# Tuning a nanobody against a DUF488 family protein

The target is a DUF488 family protein from a Gammaproteobacteria bacterium, and the binder is a nanobody (VHH). All structures and binding outcomes here come from computation, and none has been measured.

Target sequence: MPIRCTKHVYAPPEADDGCRIIVMRRYPRGVAKWRAHGFLPELAPTLPLVHWYHEQKNAIEAQWHNADPERFGTEIARFWRVYSRRYLSEMRRQRPLIEWLSALERDFGLTLTLLCACHDHRLCHRSLLADLIAESPARRPRR

Starting nanobody: EVQLVESGGGVVQPGGSLRLSCVASRIRFQYIDMAWYRQTPGNQRDWLATITSDGSTNYADSVKGRFTVSRDNAKNTVYLQMNSLRPEDTALYYCRDDFWEYWGQGTLVTVSS

The two are predicted to dock like this:
Amino acid sequence: MPIRCTKHVYAPPEADDGCRIIVMRRYPRGVAKWRAHGFLPELAPTLPLVHWYHEQKNAIEAQWHNADPERFGTEIARFWRVYSRRYLSEMRRQRPLIEWLSALERDFGLTLTLLCACHDHRLCHRSLLADLIAESPARRPRR
Amino acid sequence: EVQLVESGGGVVQPGGSLRLSCVASRIRFQYIDMAWYRQTPGNQRDWLATITSDGSTNYADSVKGRFTVSRDNAKNTVYLQMNSLRPEDTALYYCRDDFWEYWGQGTLVTVSS
């Protein structure tokens, strides 16, 4: 079965990446169009959420990173929980697209690689999105 | 793929109690809102309660004070504690994954003398 992957958008393409999909709000500078098979900005966080992310993360780093590393860790964890809930709330409107991507992997044997510019994939929407694709139902439940 | 399995239904006398369980196959269950509904024949499903990913709860007026929703994220499980049951609580009870709008198969609760 194909395995869903995430990569930094500027990381070199590899032969086993399969279908490469950029999940950023805007197309990244310096990435030629042949380097990706799809561009799905709908699966990126909205600009207000992106601004909130950077504002909060930068404030936490400035206040705690050097002064109190233990507090930095707890604040980053709280920040990530809030972000994760907000991103998943935004993705409710994108369920049909996520289901379609899951069907490509599951039913047609395509490998998907999700691309974004975040430095740490653990603090990035692409990790949340990969899990949503993995768990998407194959059939819609009864209404 | 997500699956929801309800259990704990049964026959109980008026004034009695039951605890329903719903086990969800979710990778990130801790970030997902869950809800309980019920349905009588020929009617639409009625919303009863919601529990958000962070544990906040809301209830329909018809069950407030009698029903309590809770969750155990380590077990991927949501619960509905039903107290002071009445004959009008007789229904098929469903849990729902609020992200995928996915339903379980339901568990039957009958409140009867």

Numbering runs sequentially along each chain rather than following an antibody scheme.

The starting design sits on a mostly helical patch. In CDR3, F99 lies against target L88, M91, R92, R95 and L132, with W100 beside it, while D98 and E101 pair with target arginines. In CDR1, R26 and R28 form salt bridges with target E135 and D131, respectively.

Each trial mutates the incumbent, the best design so far, and is ranked against it.

## Trial 1

What happens with R to M at position 26, Q to E at 30 and F to W at 99?

Prediction: The variant ranks about level, so the incumbent stays. Binder W99 adds a hydrogen bond to the backbone of target L88, but M26 gives up the salt bridge to target E135, and E30 finds no steady partner. Gain and loss may cancel.

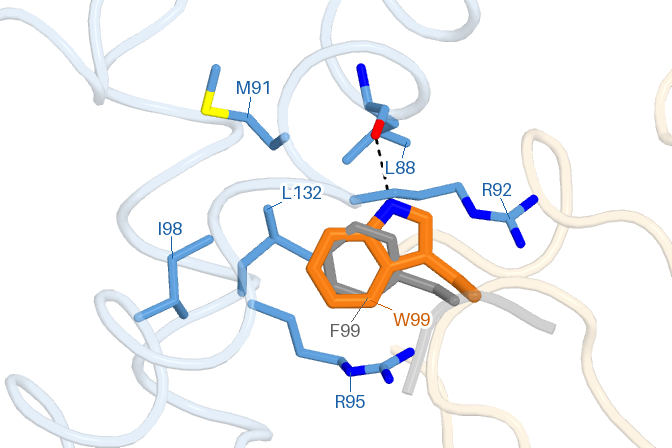
F to W at 99 beside target L88, R92 and R95, with the old side chain gray, the new orange and target residues blue. Only one of the repeated predictions is pictured each time, with dashes for its possible hydrogen bonds; only those that persist from model to model count as bonds in the text.

## Trial 2

How does R to T at position 28 fare alongside F to W at 99?

Prediction: The pair ranks higher and becomes the incumbent. Binder T28 trades the salt bridge with target D131 for hydrogen bonds to E135 and packing against L88. The indole of W99 again donates a hydrogen bond to the target backbone, which phenylalanine cannot do. Either mutation could contribute.

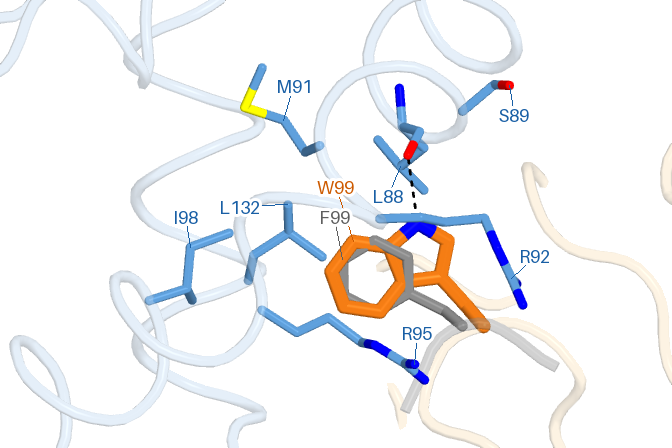
F to W at 99 among target L88, M91, R92 and L132.

## Trial 3

What about T to R at position 28 with W to L at 99?

Prediction: This ranks lower and is dropped. Binder R28 returns to target D131, abandoning E135. Leucine at 99 reaches only target L88 and R92 and loses both hydrogen bonds, so it is probably too small for this pocket.

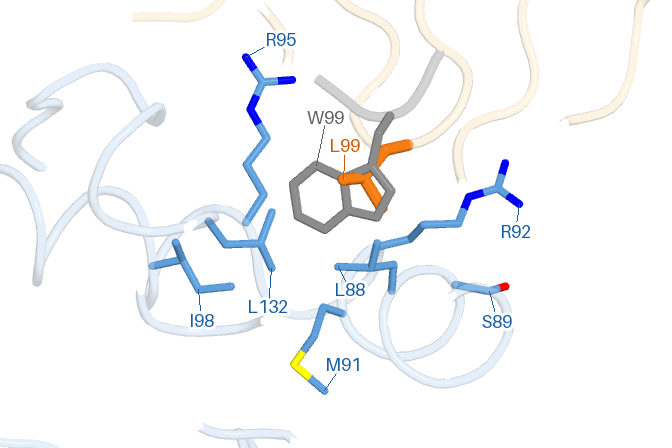
W to L at 99 near target L88, R92 and R95.

## Trial 4

What follows from R to G at position 26 and T to I at 52, in CDR2?

Prediction: The design ranks far lower and is discarded. Binder G26 loses the salt bridge to target E135, and I52 loses a faint contact with target R85. Trial 1 lost that bridge without dropping, so the contacts explain little; glycine may loosen CDR1, or isoleucine may disturb CDR2.

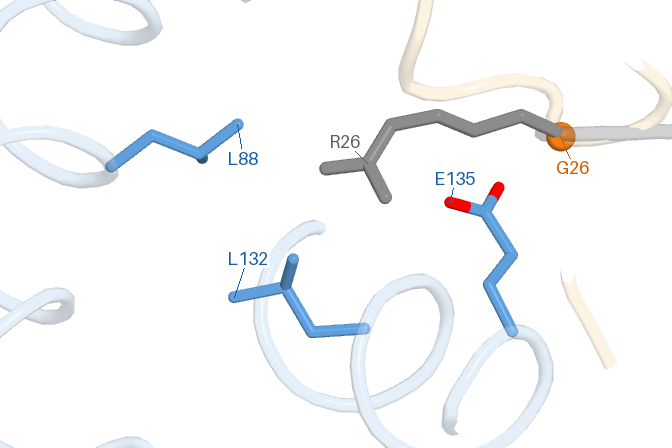
R to G at 26 near target E135.

## Trial 5

What does W to F at position 99 do alone?

Prediction: It ranks lower, so W99 stays. Phenylalanine keeps much of the packing but loses its contact with target L88, including the hydrogen bond. This isolated comparison supports tryptophan, probably for both its size and its ring NH.

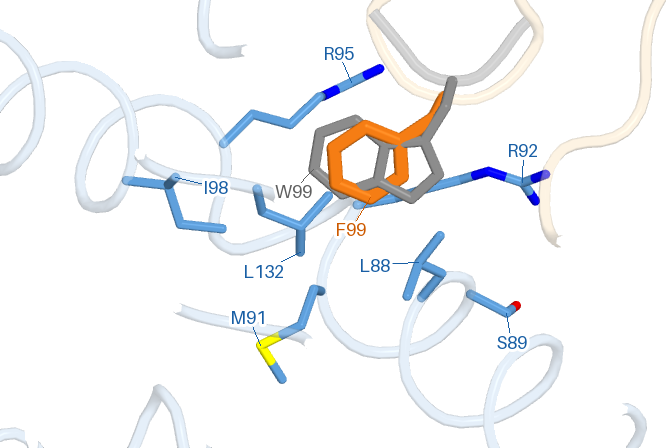
W to F at 99 among target L88, M91, R95 and L132.

## Trial 6

How do T to H at position 28, Y to T at 31 and D to K at 98 fare?

Prediction: Together they rank far lower and are not kept. Binder H28 bonds to target D131 instead of E135, and T31 retains target S84 but loses R81 and L128. K98 keeps its backbone hydrogen bond to target R92, yet puts a positive charge near that arginine. Any of these could hurt.

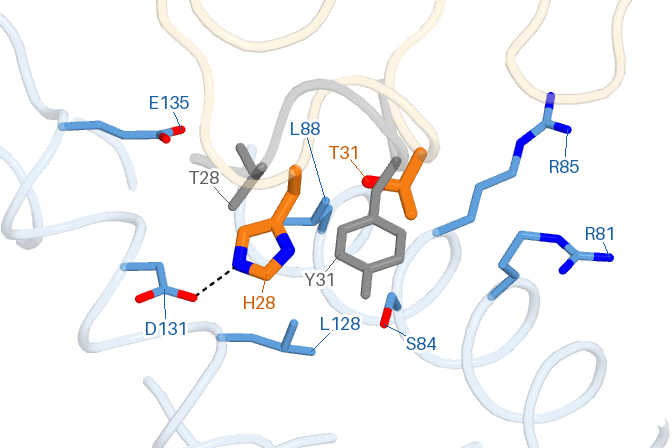
T to H at 28 and Y to T at 31, with target R81, S84, D131 and E135.

## Trial 7

What if CDR3 takes W to M at positions 99 and 100, and Y to M at 102?

Prediction: The incumbent holds, as this variant ranks far lower. The replaced rings covered a surface running from target L88 to P137, and now no reliable pose emerges. Flexible methionines probably cannot reproduce those broad, flat contacts.

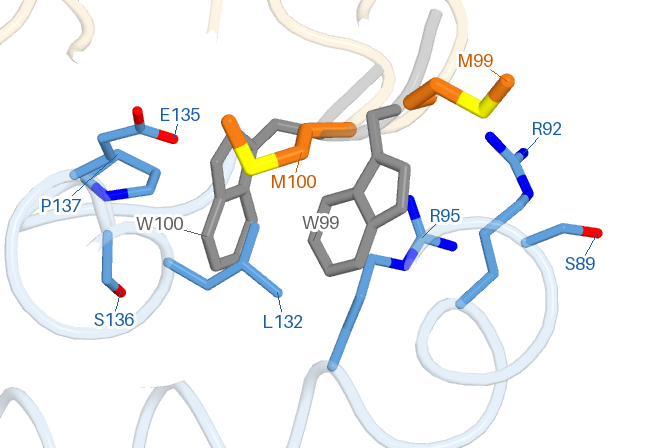
W to M at 99 and 100, laid onto the earlier design's pose, near target R92, R95 and P137.

## Trial 8

What comes of Y to F at position 31 and S to P at 53?

Prediction: The ranking is essentially unchanged, and neither is adopted. Binder F31 still rests on target R81, S84 and L128, suggesting the tyrosine hydroxyl is dispensable. P53 loses serine's hydrogen bond to target R85, while the F31 backbone gains one.

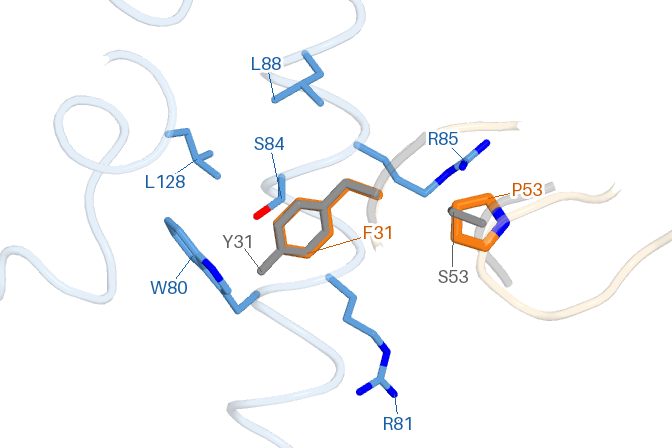
Y to F at 31 and S to P at 53, with target R81, S84 and R85.

## Trial 9

How does Q to E at position 30 perform by itself?

Prediction: It ranks higher, and E30 joins the incumbent. Glutamine had no stable contact, and glutamate only grazes target R81. Attraction to the nearby arginines is a plausible reason, since it acts at a distance.

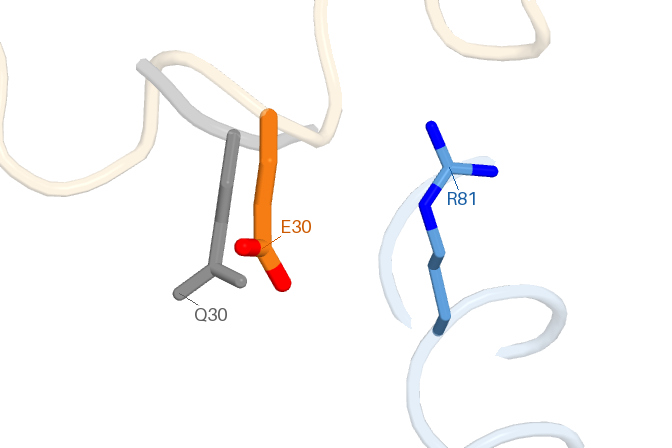
Q to E at 30 near target R81.

## Trial 10

What about T to D at position 52 and S to A at 53?

Prediction: The variant ranks much the same and is set aside. Binder D52 brushes target R85, the A53 backbone bonds to target R81, and binder E30, D54 and E101 gain salt bridges. These additions bring no advantage, perhaps because exposed ion pairs compete with water.

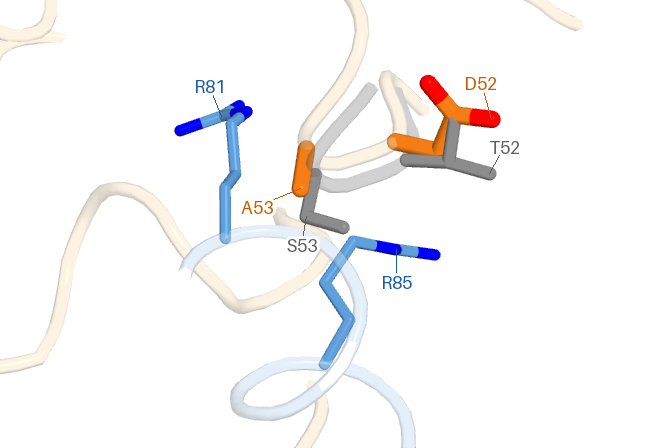
T to D at 52 and S to A at 53, with target R81 and R85.

## Trial 11

What is the effect of E to R at position 30?

Prediction: Arginine ranks lower, so E30 remains. The light contact with target R81 disappears, as does the packing of binder S53 on target R85. Glutamate outranks both glutamine and arginine here, consistent with a preference for negative charge.

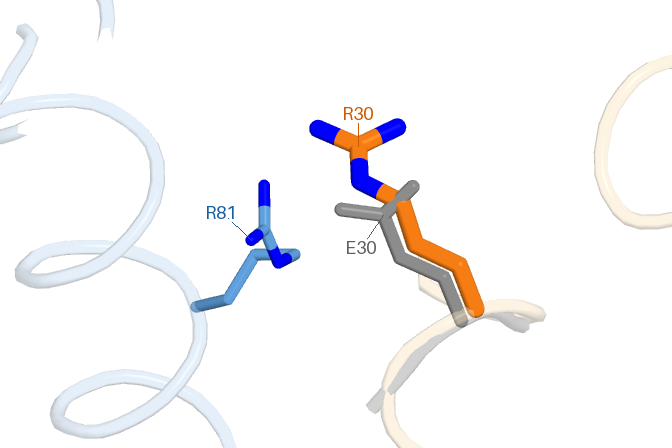
E to R at 30 near target R81.

## Trial 12

How do Y to R at position 31, S to T at 53 and E to K at 101 fare?

Prediction: The trio ranks far lower and is rejected. No dependable pose is found. Binder Y31 lay against target R81 and R85, and E101 paired with target R95, so both new positive charges may be repelled. The part played by T53 is unknown.

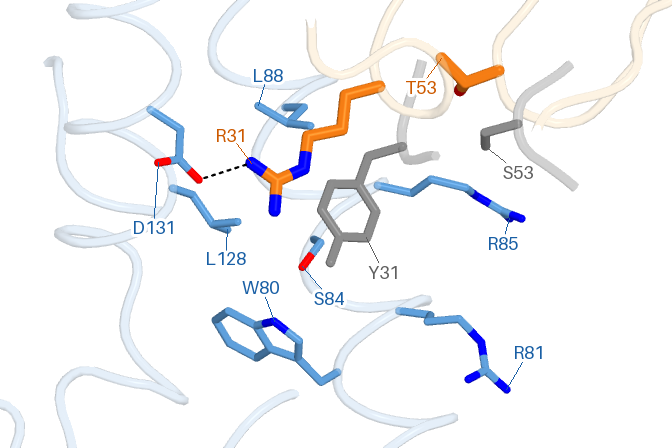
Y to R at 31 and S to T at 53, with target R81, S84 and R85.

## Trial 13

What happens with T to Y at position 28, W to R at 100 and E to Y at 101?

Prediction: These rank far lower, leaving the incumbent in place. The pose is uncertain, but the mutations remove the threonine bonded to target E135, the ring against target I98 and P137, and the acid paired with target R95. Their separate costs cannot be told apart.

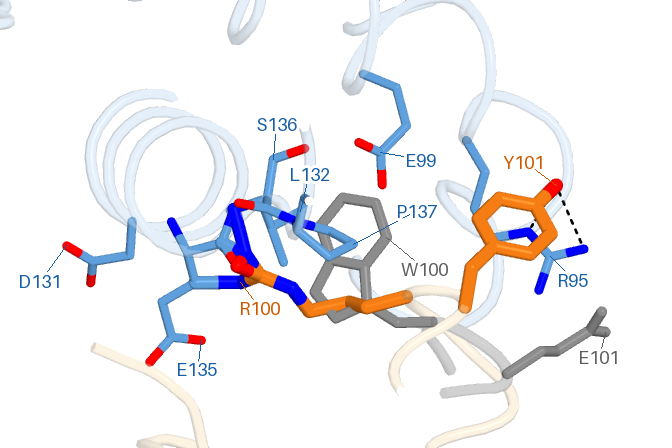
W to R at 100 and E to Y at 101, with target R95, E135 and P137.

## Trial 14

What about Y to I at position 31, I to L at 32 and Y to N at 102?

Prediction: The variant ranks far lower and goes no further. It has no trustworthy placement on the target. Binder I32 only skimmed target L88 and Y102 rested on P137, whereas Y31 spanned target R81, S84 and R85. Losing that ring is a plausible cause, though not an isolated one.

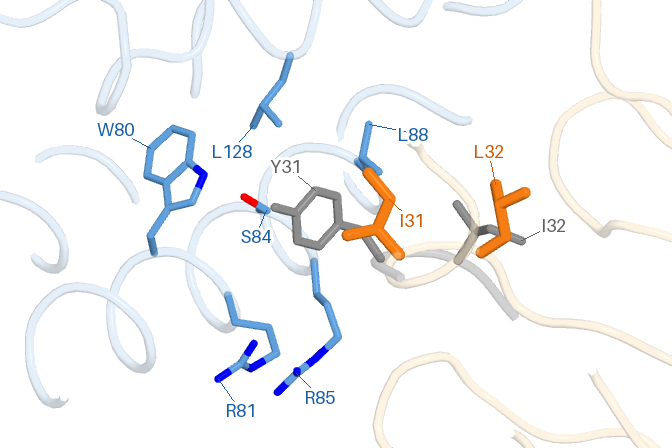
Y to I at 31 and I to L at 32, with target R81, S84, R85 and L88.

## Trial 15

What results from R to M at position 26, S to A at 53 and Y to V at 102?

Prediction: This set ranks higher, and all three enter the incumbent. Binder M26 and V102 keep only faint contacts with target E135 and P137, respectively. The A53 backbone bonds to target R81, binder D33 gains a salt bridge with target R85, and I32 settles against target L88. A small shift in fit may explain the gain, but no single mutation can be credited.

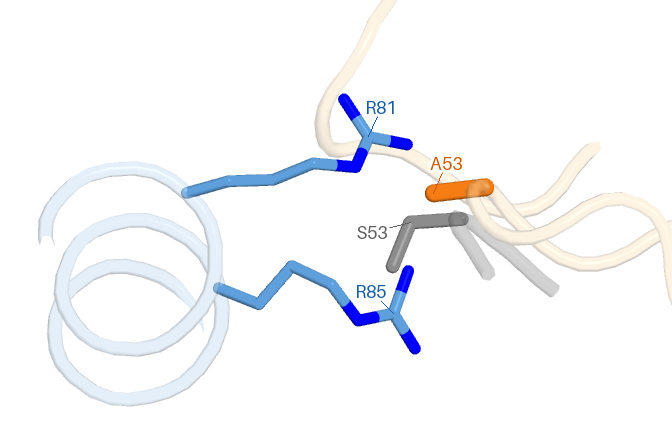
S to A at 53 beside target R81 and R85.

## Trial 16

How do I to V at position 27, D to N at 33 and V to Y at 102 compare?

Prediction: They rank lower and are not retained. Binder V27 keeps isoleucine's contacts with target D131 and E135, and Y102 regains packing on target P137. Neutral N33 loses the salt bridge to target R85, a likely but unproven source of the drop.

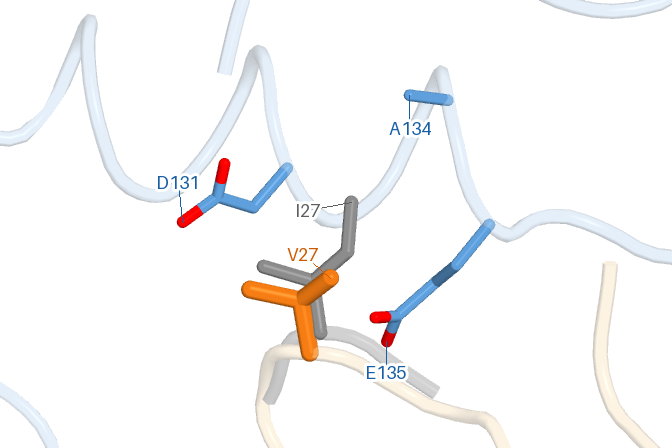
I to V at 27 near target D131 and E135.

## The final design

The best design comes from trial 15 and carries M26, T28, E30, A53, W99 and V102. It ranks far higher than the start, with a confidently predicted interface.

Final nanobody: EVQLVESGGGVVQPGGSLRLSCVASMITFEYIDMAWYRQTPGNQRDWLATITADGSTNYADSVKGRFTVSRDNAKNTVYLQMNSLRPEDTALYYCRDDWWEVWGQGTLVTVSS

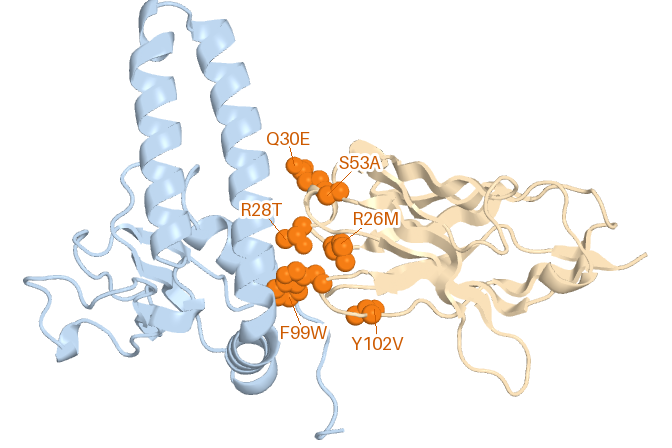
The whole final complex, target pale blue and binder pale orange, with side chains that differ from the start as orange spheres.

## What this target wants

The predictions favor tryptophan at binder position 99, filling the pocket of target L88, M91, R92, R95 and L132 and bonding to its backbone. The higher-ranking designs also keep W100 against target P137, an aromatic ring at 31, and a small threonine at 28 bonded to target E135.

Around this core, they favor acids facing target R81, R85, R92 and R95. The evidence is direct for binder E30 and suggestive for D33, D98 and E101. Positions 26, 53 and 102 appear more tolerant, although glycine at 26 is suspect.

The predictions argue against shrinking W99, stripping the rings from 31 or 100, and pointing positive charges at the target's arginines. Extra salt bridges alone do not guarantee a higher rank.